# Editing an antibody Fv against a Vibrionaceae metal-binding protein

The target, a metal-binding protein from Vibrionaceae: MSASIHVHEILNHLKQQPMSEQALAHWVESQWGTEACFHTCSRQALSFSEVLTFLRRRKKIIEEMGTLSVNEARVCNH

The starting antibody Fv: VH: EVQLVESGGGLVQPGGSLRLSCAASGYTFTNGITHWVRQAPGKGLEWVGYNRALVNDQNYNEKFKGRFTISSDKSKNTAYLQMNSLRAEDTAVYYCSRPKSILGAYYWGQGTLVTVSS VL: DIQMTQSPSSLSASVGDRVTITCRASQAIDKYLAWYQQKPGKAPKLLIYSASRLDTGVPSRFSGSGSGTDFTLTISSLQPEDFATYYCQEASFSSLTFGQGTKVEIK

Folding the sequences together gives this model.
């Protein structure tokens, strides 16, 4: 099992199923546990909250009525 | 039931060293992240640092300036706090803490008392 | 680099009172804030995480609110077992930064 998860895993899951942050957190925990650690192409060792902050800052995800979804115009492929 | 148990505290002279342990039971850790937090008598909670054993990711409160090192042994579900060059102001109860939820909930141990005194 | 400032540093209240404690972060932390209760000689006990979510087994008289920089813990009707020190703690980064604490004492 990988020690670090690429943030694309988060984006791919939200692309298939928009959901609340809490639901996303539960899914992440079911896949990789409560100690999950993330990376991007340019950043390493991100926590879940840091990943969401990164994705929001880059406008790769949006939140409407408590539901997170992917901003398809700004998603990095692969 | 998840439990964290600290041990290794005690009386030590200034300039001495101690290694504290944080043994975990009731779940399997994947990345081995452990935080250490201390509380001096009558004072508030003060973060010491964290280390993730399986990724090169660690950070420490600048106040301690390399005197303290956090490590872990995944095979024993145990984390350690190595404290060197101890001073009287390092007298505190030391707690370990590990993630309970990726949303920011944590498990805590009961603490272990370190007393630095001549 | 985040500072967490609690207000007040202490307060006196009677059983049955509504108690409000505030916490301000020096920079925005979204909703990634926790509240802890601590009694003398005991480890901190988590009450609330993600600003408003109660930990398992925490009584419903505790509630939390806020986002960004300003957060509030409310105890709707103070009980004898609630006299303790309360800490806020940011969880937006991998570090654990605590407020200085608020001591709630019996009037």
């Amino acid at each position: 099992m990988s020690a670090s998860i690429h943030v694309h895993e988060i984006l791919n899951h939200l692309k298939q199923q928009p959901m609340s942050e809490q639901a996303l957190a539960h899914w992440v925990e079911s896949q990789w546990g409560t100690e999950a650690c993330f990376h991007t192409c340019s950043r390493q060792a991100l926590s879940f909250s840091e990943v969401l902050t990164f994705l929001r800052r880059r406008k790769k995800i949006i939140e409407e009525m408590g539901t997170l979804s992917v901003n398809e115009a700004r998603v990095c492929n692969h | 039931e998840v439990q964290l148990v600290e041990s290794g505290g005690g009386l030590v002279q200034p300039g001495g060293s101690l290694r504290l342990s944080c043994a975990a039971s009731g779940y399997t850790f994947t990345n081995g992240i452990t935080h250490w937090v201390r509380q001096a008598p009558g004072k508030g909670l003060e973060w010491v640092g964290y280390n993730r054993a399986l990724v090169n990711d660690q950070n420490y409160n600048e106040k301690f300036k390399g005197r303290f090192t956090i490590s872990s042994d995944k095979s024993k579900n145990t984390a350690y706090l190595q404290m060197n060059s101890l001073r009287a102001e390092d007298t505190a109860v030391y707690y370990c803490s590990r993630p309970k939820s990726i949303l920011g909930a944590y498990y805590w141990g009961q603490g272990t008392l370190v007393t630095v005194s001549s | 680099d985040i500072q967490m400032t609690q207000s007040p540093s202490s307060l006196s209240a009677s059983v049955g009172d509504r108690v409000t404690i505030t916490c301000r972060a020096s920079q925005a932390i979204d909703k990634y804030l926790a509240w802890y209760q601590q009694k003398p000689g005991k480890a901190p006990k988590l009450l609330i995480y993600s600003a408003s979510r109660l930990d398992t087994g925490v009584p419903s008289r505790f509630s939390g609110s806020g986002s960004g920089t300003d957060f509030t813990l409310t105890i709707s009707s103070l009980q004898p077992e609630d006299f303790a020190t309360y800490y806020c703690q940011e969880a937006s980064f991998s570090s654990l930064t605590f407020g200085q604490g608020t001591k709630v004492e019996i009037k």

The site spans two helical stretches of the target, one carrying E21, Q22, A25, V28 and E29, the other F48, S49, E50, T53 and R56. Loops contribute A3, T34, E35, C37 and A45. In the starting design, heavy-chain CDR-H3 lies against A25, E29 and F48, CDR-H1 and CDR-H2 meet the loops, and the light chain reaches E21, Q22, S49 and R56.

Antibody residues are marked HC (heavy chain) or LC (light chain), and unmarked residues belong to the target. Numbering runs sequentially along each chain and follows no antibody scheme. All structures and binding outcomes here are computed predictions, not experimental measurements. Each variant is built on and compared with the parent sequence, the best design up to that point.

## HC L103E

HC L103E, in CDR-H3, is predicted to impair binding. The original leucine rests against E21, A25 and F48, whereas the glutamate variant cannot be placed on the target with confidence. A likely reason is that a carboxylate is costly to bury beside an alanine and an aromatic ring, and would also be repelled by E21. The parent sequence keeps its leucine.

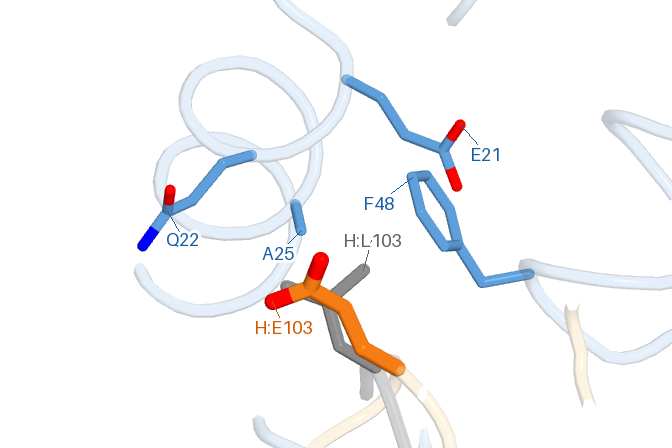
HC L103E beside E21, Q22, A25 and F48, with the old side chain in gray, the new one in orange and target residues in blue. The close-ups each come from a single predicted structure, whose polar contacts are dashed; some don't hold up in repeat predictions, and the text doesn't count them.

## LC F93N

With LC F93N, in CDR-L3, predicted binding is essentially unchanged. The phenylalanine only grazes E50, and the asparagine settles more closely against it. Exchanging a large ring for a small amide at no evident cost suggests that this side chain contributes little. The edit is not kept.

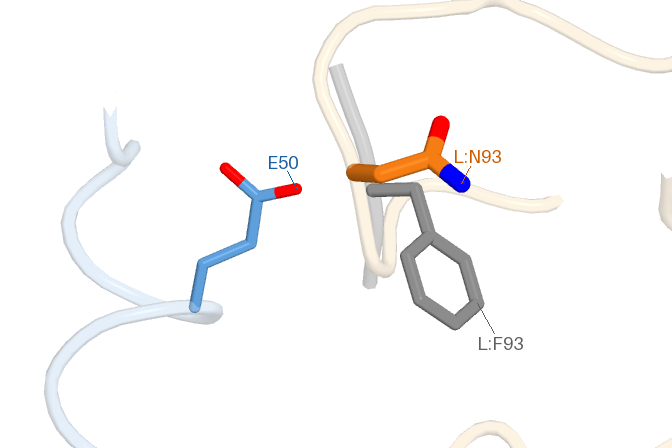
LC F93N next to the target's E50.

## HC N31H and HC V55L

Combining HC N31H in CDR-H1 with HC V55L in CDR-H2 is predicted to impair binding. The asparagine forms hydrogen bonds with E35, through its own backbone and to that of the target, while the histidine merely brushes A3 and E35. The leucine lies against A45 where the valine met A3, and HC L54 takes up contact with A3.

HC T30 and HC P99 also lose their backbone hydrogen bonds to E35 and T34, respectively, and HC D57 leaves A45. The bulkier pair may unsettle the fit along the target's loops, though neither edit can be singled out. Both are dropped.

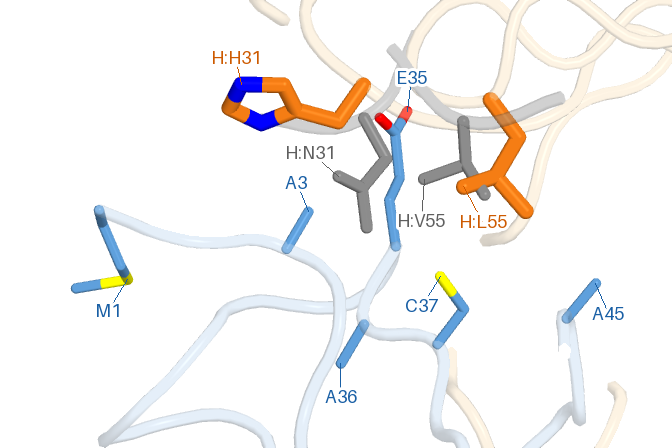
HC N31H and HC V55L among target residues including A3, E35, C37 and A45.

## LC A91Y

LC A91Y, in CDR-L3, is predicted to leave binding about the same. The alanine scarcely reaches S49, and the tyrosine forms a backbone hydrogen bond to it. Elsewhere, HC N31 loses its bond to the E35 backbone, HC I33 its packing against E35, and HC P99 its backbone bond to T34. The gain and losses may offset one another, and the alanine stays.

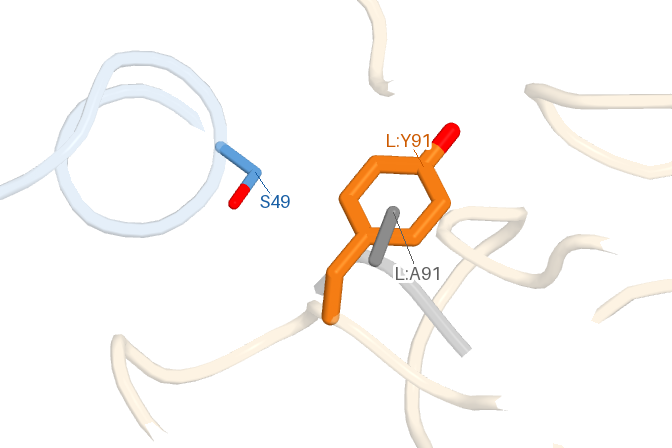
LC A91Y alongside the target's S49.

## HC S101L

The CDR-H3 edit HC S101L is predicted to impair binding severely. The serine hydrogen-bonds to E29, and with leucine no reliable bound arrangement emerges. Leucine has no hydroxyl to offer the glutamate, and its bulk may also crowd the loop against the target. The parent sequence is unchanged.

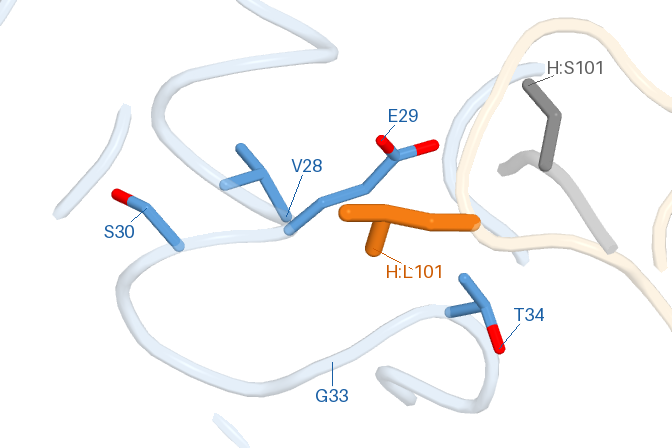
HC S101L overlaid on the parent sequence's pose, near V28, E29, S30, G33 and T34.

## HC S101M and LC F93P

Together, HC S101M and LC F93P are predicted to impair binding greatly. In the parent sequence the serine bonds to E29 and the phenylalanine lightly touches E50, but the variant's placement is too uncertain to assign contacts. Methionine, like leucine, puts a larger nonpolar group in place of the hydroxyl, making it a plausible cause. Proline could also distort CDR-L3, so the effects cannot be separated. Neither edit is retained.

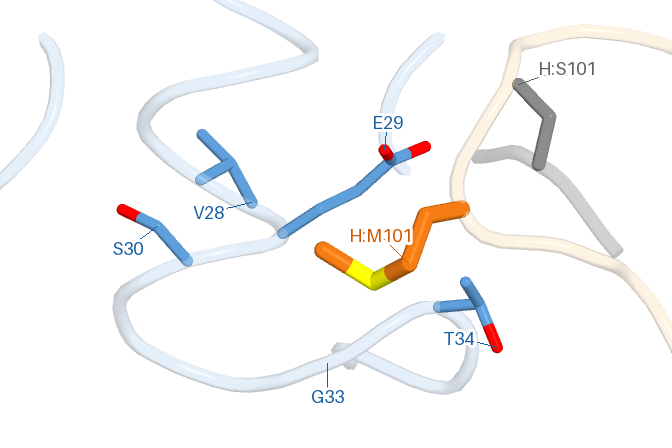
HC S101M superimposed on the parent sequence's pose, with V28, E29, S30, G33 and T34.

## HC I102V

HC I102V, in CDR-H3, is predicted to improve binding. The isoleucine nestles among A25, V28, E29 and F48. Valine, one carbon smaller, gives up V28 and meets T34 while preserving the other packing contacts and the backbone hydrogen bond to E29. The hollow may be shallow enough that a shorter branched side chain seats the loop more comfortably. This variant becomes the parent sequence.

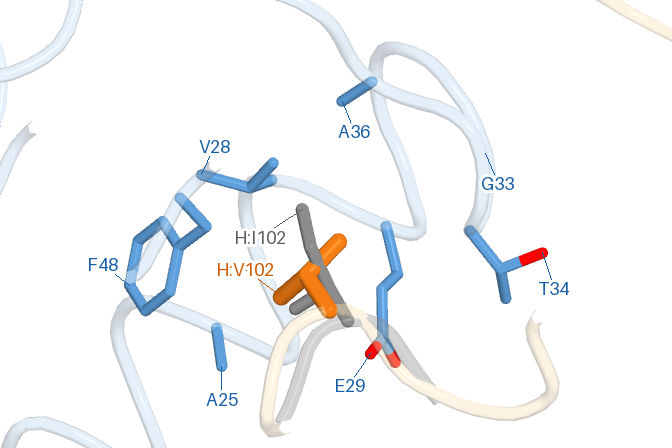
HC I102V amid target residues including A25, V28, E29, T34 and F48.

## LC A91V

Predicted binding holds roughly steady with LC A91V. In the current parent sequence the alanine already makes a backbone hydrogen bond to S49, and valine does the same. Such a bond needs no particular side chain, which may be why both valine and tyrosine are tolerated without benefit. The edit is set aside.

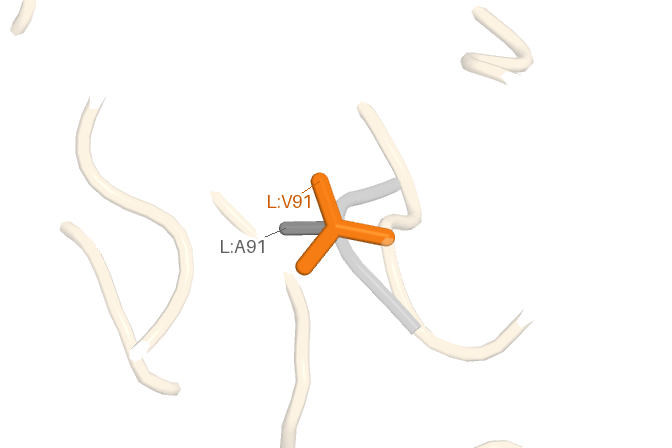
LC A91V, with no target residue near enough to be drawn.

## HC N31P and HC L103V

The pairing of HC N31P with HC L103V is predicted to impair binding sharply. In the parent sequence, the asparagine hydrogen-bonds with E35 and the leucine covers E21, Q22, A25 and F48. The variant yields no dependable model of the complex. Proline removes a backbone NH and restricts the loop's shape, while valine may be too short to span the leucine's patch. Either or both could be responsible, and neither is carried forward.

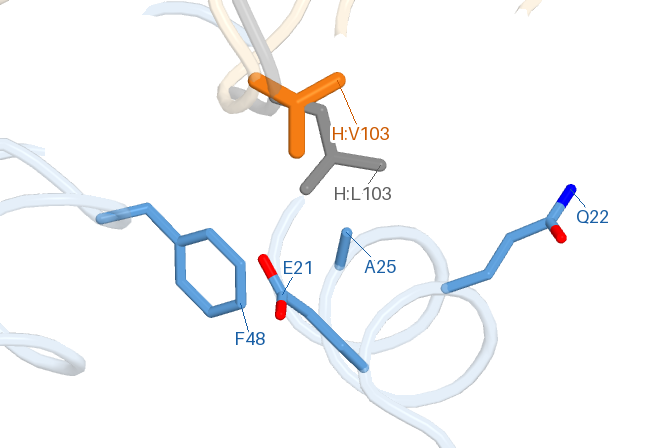
HC L103V facing E21, Q22, A25 and F48.

## HC V102L and LC Y32F

A variant bearing HC V102L and the CDR-L1 edit LC Y32F is predicted to impair binding. The leucine keeps the valine's contacts and adds V28. The tyrosine hydrogen-bonds to E21 and R56 and leans on E21 and S49, but phenylalanine, lacking the hydroxyl, retains only the S49 contact.

HC P99 also loses its backbone bond and packing with T34, and HC L103 parts from F48. The missing hydroxyl and a displaced CDR-H3 are both credible explanations. The parent sequence stands.

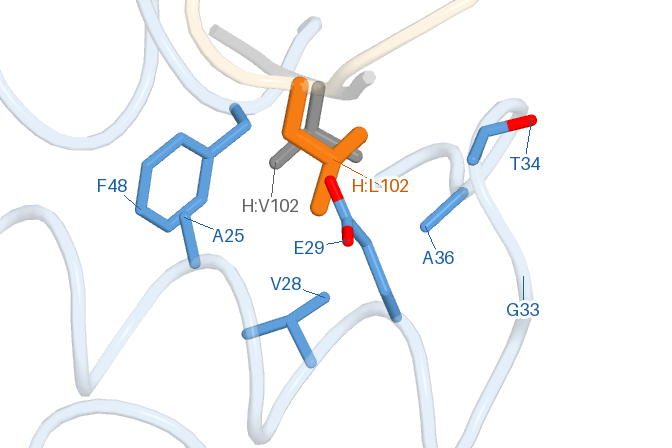
HC V102L with nearby target residues, among them A25, V28, E29, T34 and F48.

## HC T34S and LC S92L

Together, HC T34S and LC S92L are predicted to improve binding. Neither threonine nor serine at HC position 34, in CDR-H1, has a persistent contact with the target. In CDR-L3, LC S92 only skims S49 and E50, whereas the leucine lies against S49 and T53 and forms a backbone hydrogen bond to S49.

The longer side chain plausibly covers helix surface, such as the methyl group of T53, that serine cannot reach. An indirect contribution from HC T34S remains possible, since neither edit is tested alone. Both enter the parent sequence.

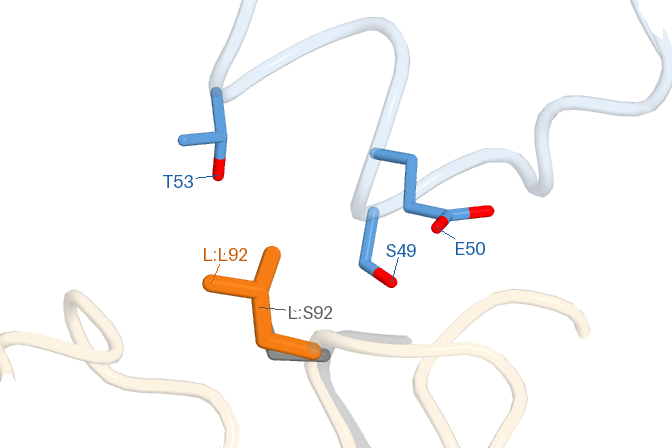
LC S92L beside S49, E50 and T53.

## HC G32K and HC V102L

HC G32K, in CDR-H1, combined with HC V102L is predicted to impair binding. The lysine keeps the glycine's backbone hydrogen bond to E35 but forms no salt bridge with it. The leucine again adds V28 to the valine's contacts.

HC R52 gains a bond to the E35 backbone, LC L92 a backbone bond to S47, and LC F93 packing against E50. However, HC Y27 and HC T30 lose their hydrogen bonds to E35, which may outweigh those gains. Leucine at HC position 102 appears in both this and an earlier unfavorable variant, although always with another edit. The pair is discarded.

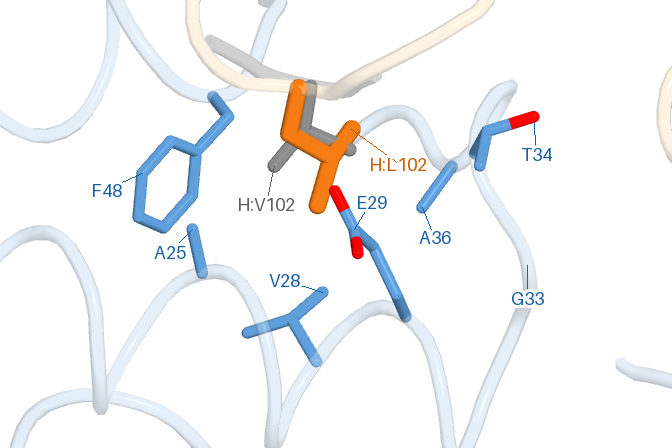
HC V102L shown with A25, V28, E29, T34, F48 and neighboring target residues.

## LC D30N

The CDR-L1 edit LC D30N is predicted to improve binding. The aspartate has a salt bridge with R56 and a hydrogen bond to T53, while the neutral asparagine makes only glancing contact with R56. LC S94 gains a backbone hydrogen bond to E50, but HC N31 loses its bonds with E35 and HC I33 no longer rests against it.

These contacts do not readily explain the gain. One possibility is that shedding a negative charge helps against a site so rich in glutamate. The edit joins the parent sequence.

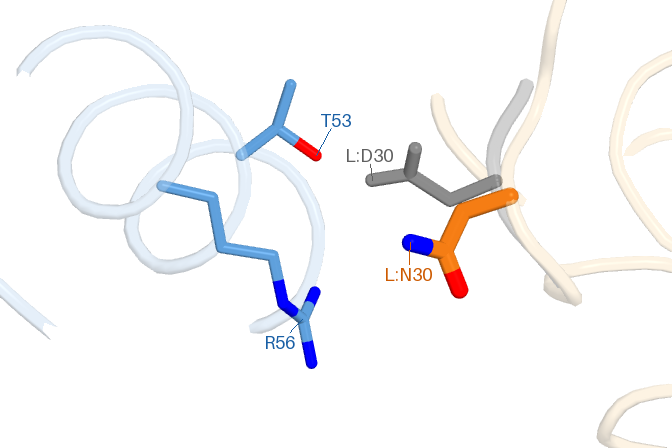
LC D30N near T53 and R56.

## HC Y27S and LC Y32E

Making HC Y27S in CDR-H1 alongside LC Y32E is predicted to impair binding greatly. HC Y27 both hydrogen-bonds to and lies against E35, and the serine has no lasting contact. The glutamate replacing LC Y32 touches and hydrogen-bonds to S49, but it forfeits the bonds to E21 and R56 and brings a negative charge close to E21.

HC F29 and HC N31 pick up contacts with E35, while hydrogen bonds are lost from HC T30 to E35, HC R52 to A45 and LC A91 to S49. Repulsion and the removal of two aromatic rings may each contribute, in unknown shares. Both tyrosines are kept.

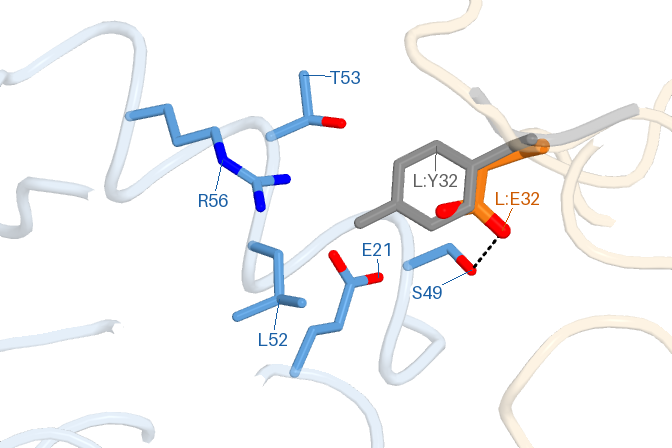
LC Y32E surrounded by E21, S49, L52, T53 and R56.

## HC T30Q and HC K100E

HC T30Q in CDR-H1 and HC K100E in CDR-H3 are jointly predicted to impair binding severely. The threonine holds E35 through backbone and side-chain hydrogen bonds, and the lysine just reaches T34. The variant has no trustworthy docked position. Glutamine may be too long to reproduce the threonine's geometry, and the charge reversal may set CDR-H3 against the acidic site, but the pair does not distinguish these causes. Neither edit is adopted.

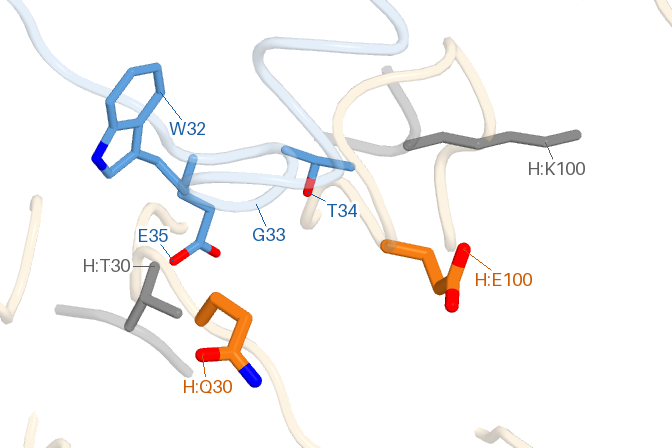
HC T30Q and HC K100E laid over the parent sequence's pose, with the target's W32, G33, T34 and E35.

## The resulting design

The best design overall: VH: EVQLVESGGGLVQPGGSLRLSCAASGYTFTNGISHWVRQAPGKGLEWVGYNRALVNDQNYNEKFKGRFTISSDKSKNTAYLQMNSLRAEDTAVYYCSRPKSVLGAYYWGQGTLVTVSS VL: DIQMTQSPSSLSASVGDRVTITCRASQAINKYLAWYQQKPGKAPKLLIYSASRLDTGVPSRFSGSGSGTDFTLTISSLQPEDFATYYCQEALFSSLTFGQGTKVEIK

It carries HC T34S, HC I102V, LC D30N and LC S92L. Together they are predicted to improve binding greatly over the starting design, and the interface is modelled with confidence.

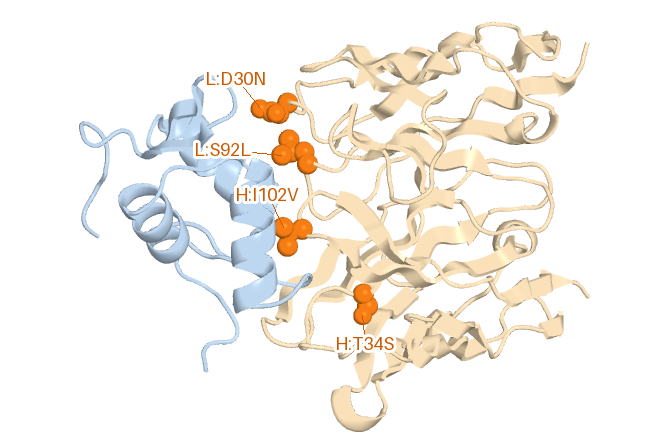
The whole final complex, with the target in pale blue, the antibody in pale orange and side chains that differ from the start as orange spheres.

## What the predictions favor

The predictions favor a compact CDR-H3 against the patch around A25 and F48: a small hydrogen-bonding serine at HC 101 for E29, valine at HC 102 and leucine at HC 103. Around E35, the best design supplies hydrogen bonds from HC Y27, HC T30 and the HC G32 backbone, plus a salt bridge from HC R98. On the light chain, it uses tyrosine at LC 32 to link E21 and R56, and leucine at LC 92 to cover S49 and T53. Support for these two residues, and for those in CDR-H1, comes from paired edits and is less certain.

Neutral asparagine is preferred to aspartate at LC 30, even at the cost of a salt bridge, while the single edits at LC 91 and LC 93 make little difference. The predictions argue against bulky nonpolar residues at HC 101 and, more tentatively, against enlarging HC 102 or removing hydroxyls that bond to the target's glutamates. They also disfavor added negative charge: every variant that introduces a glutamate is predicted to impair binding.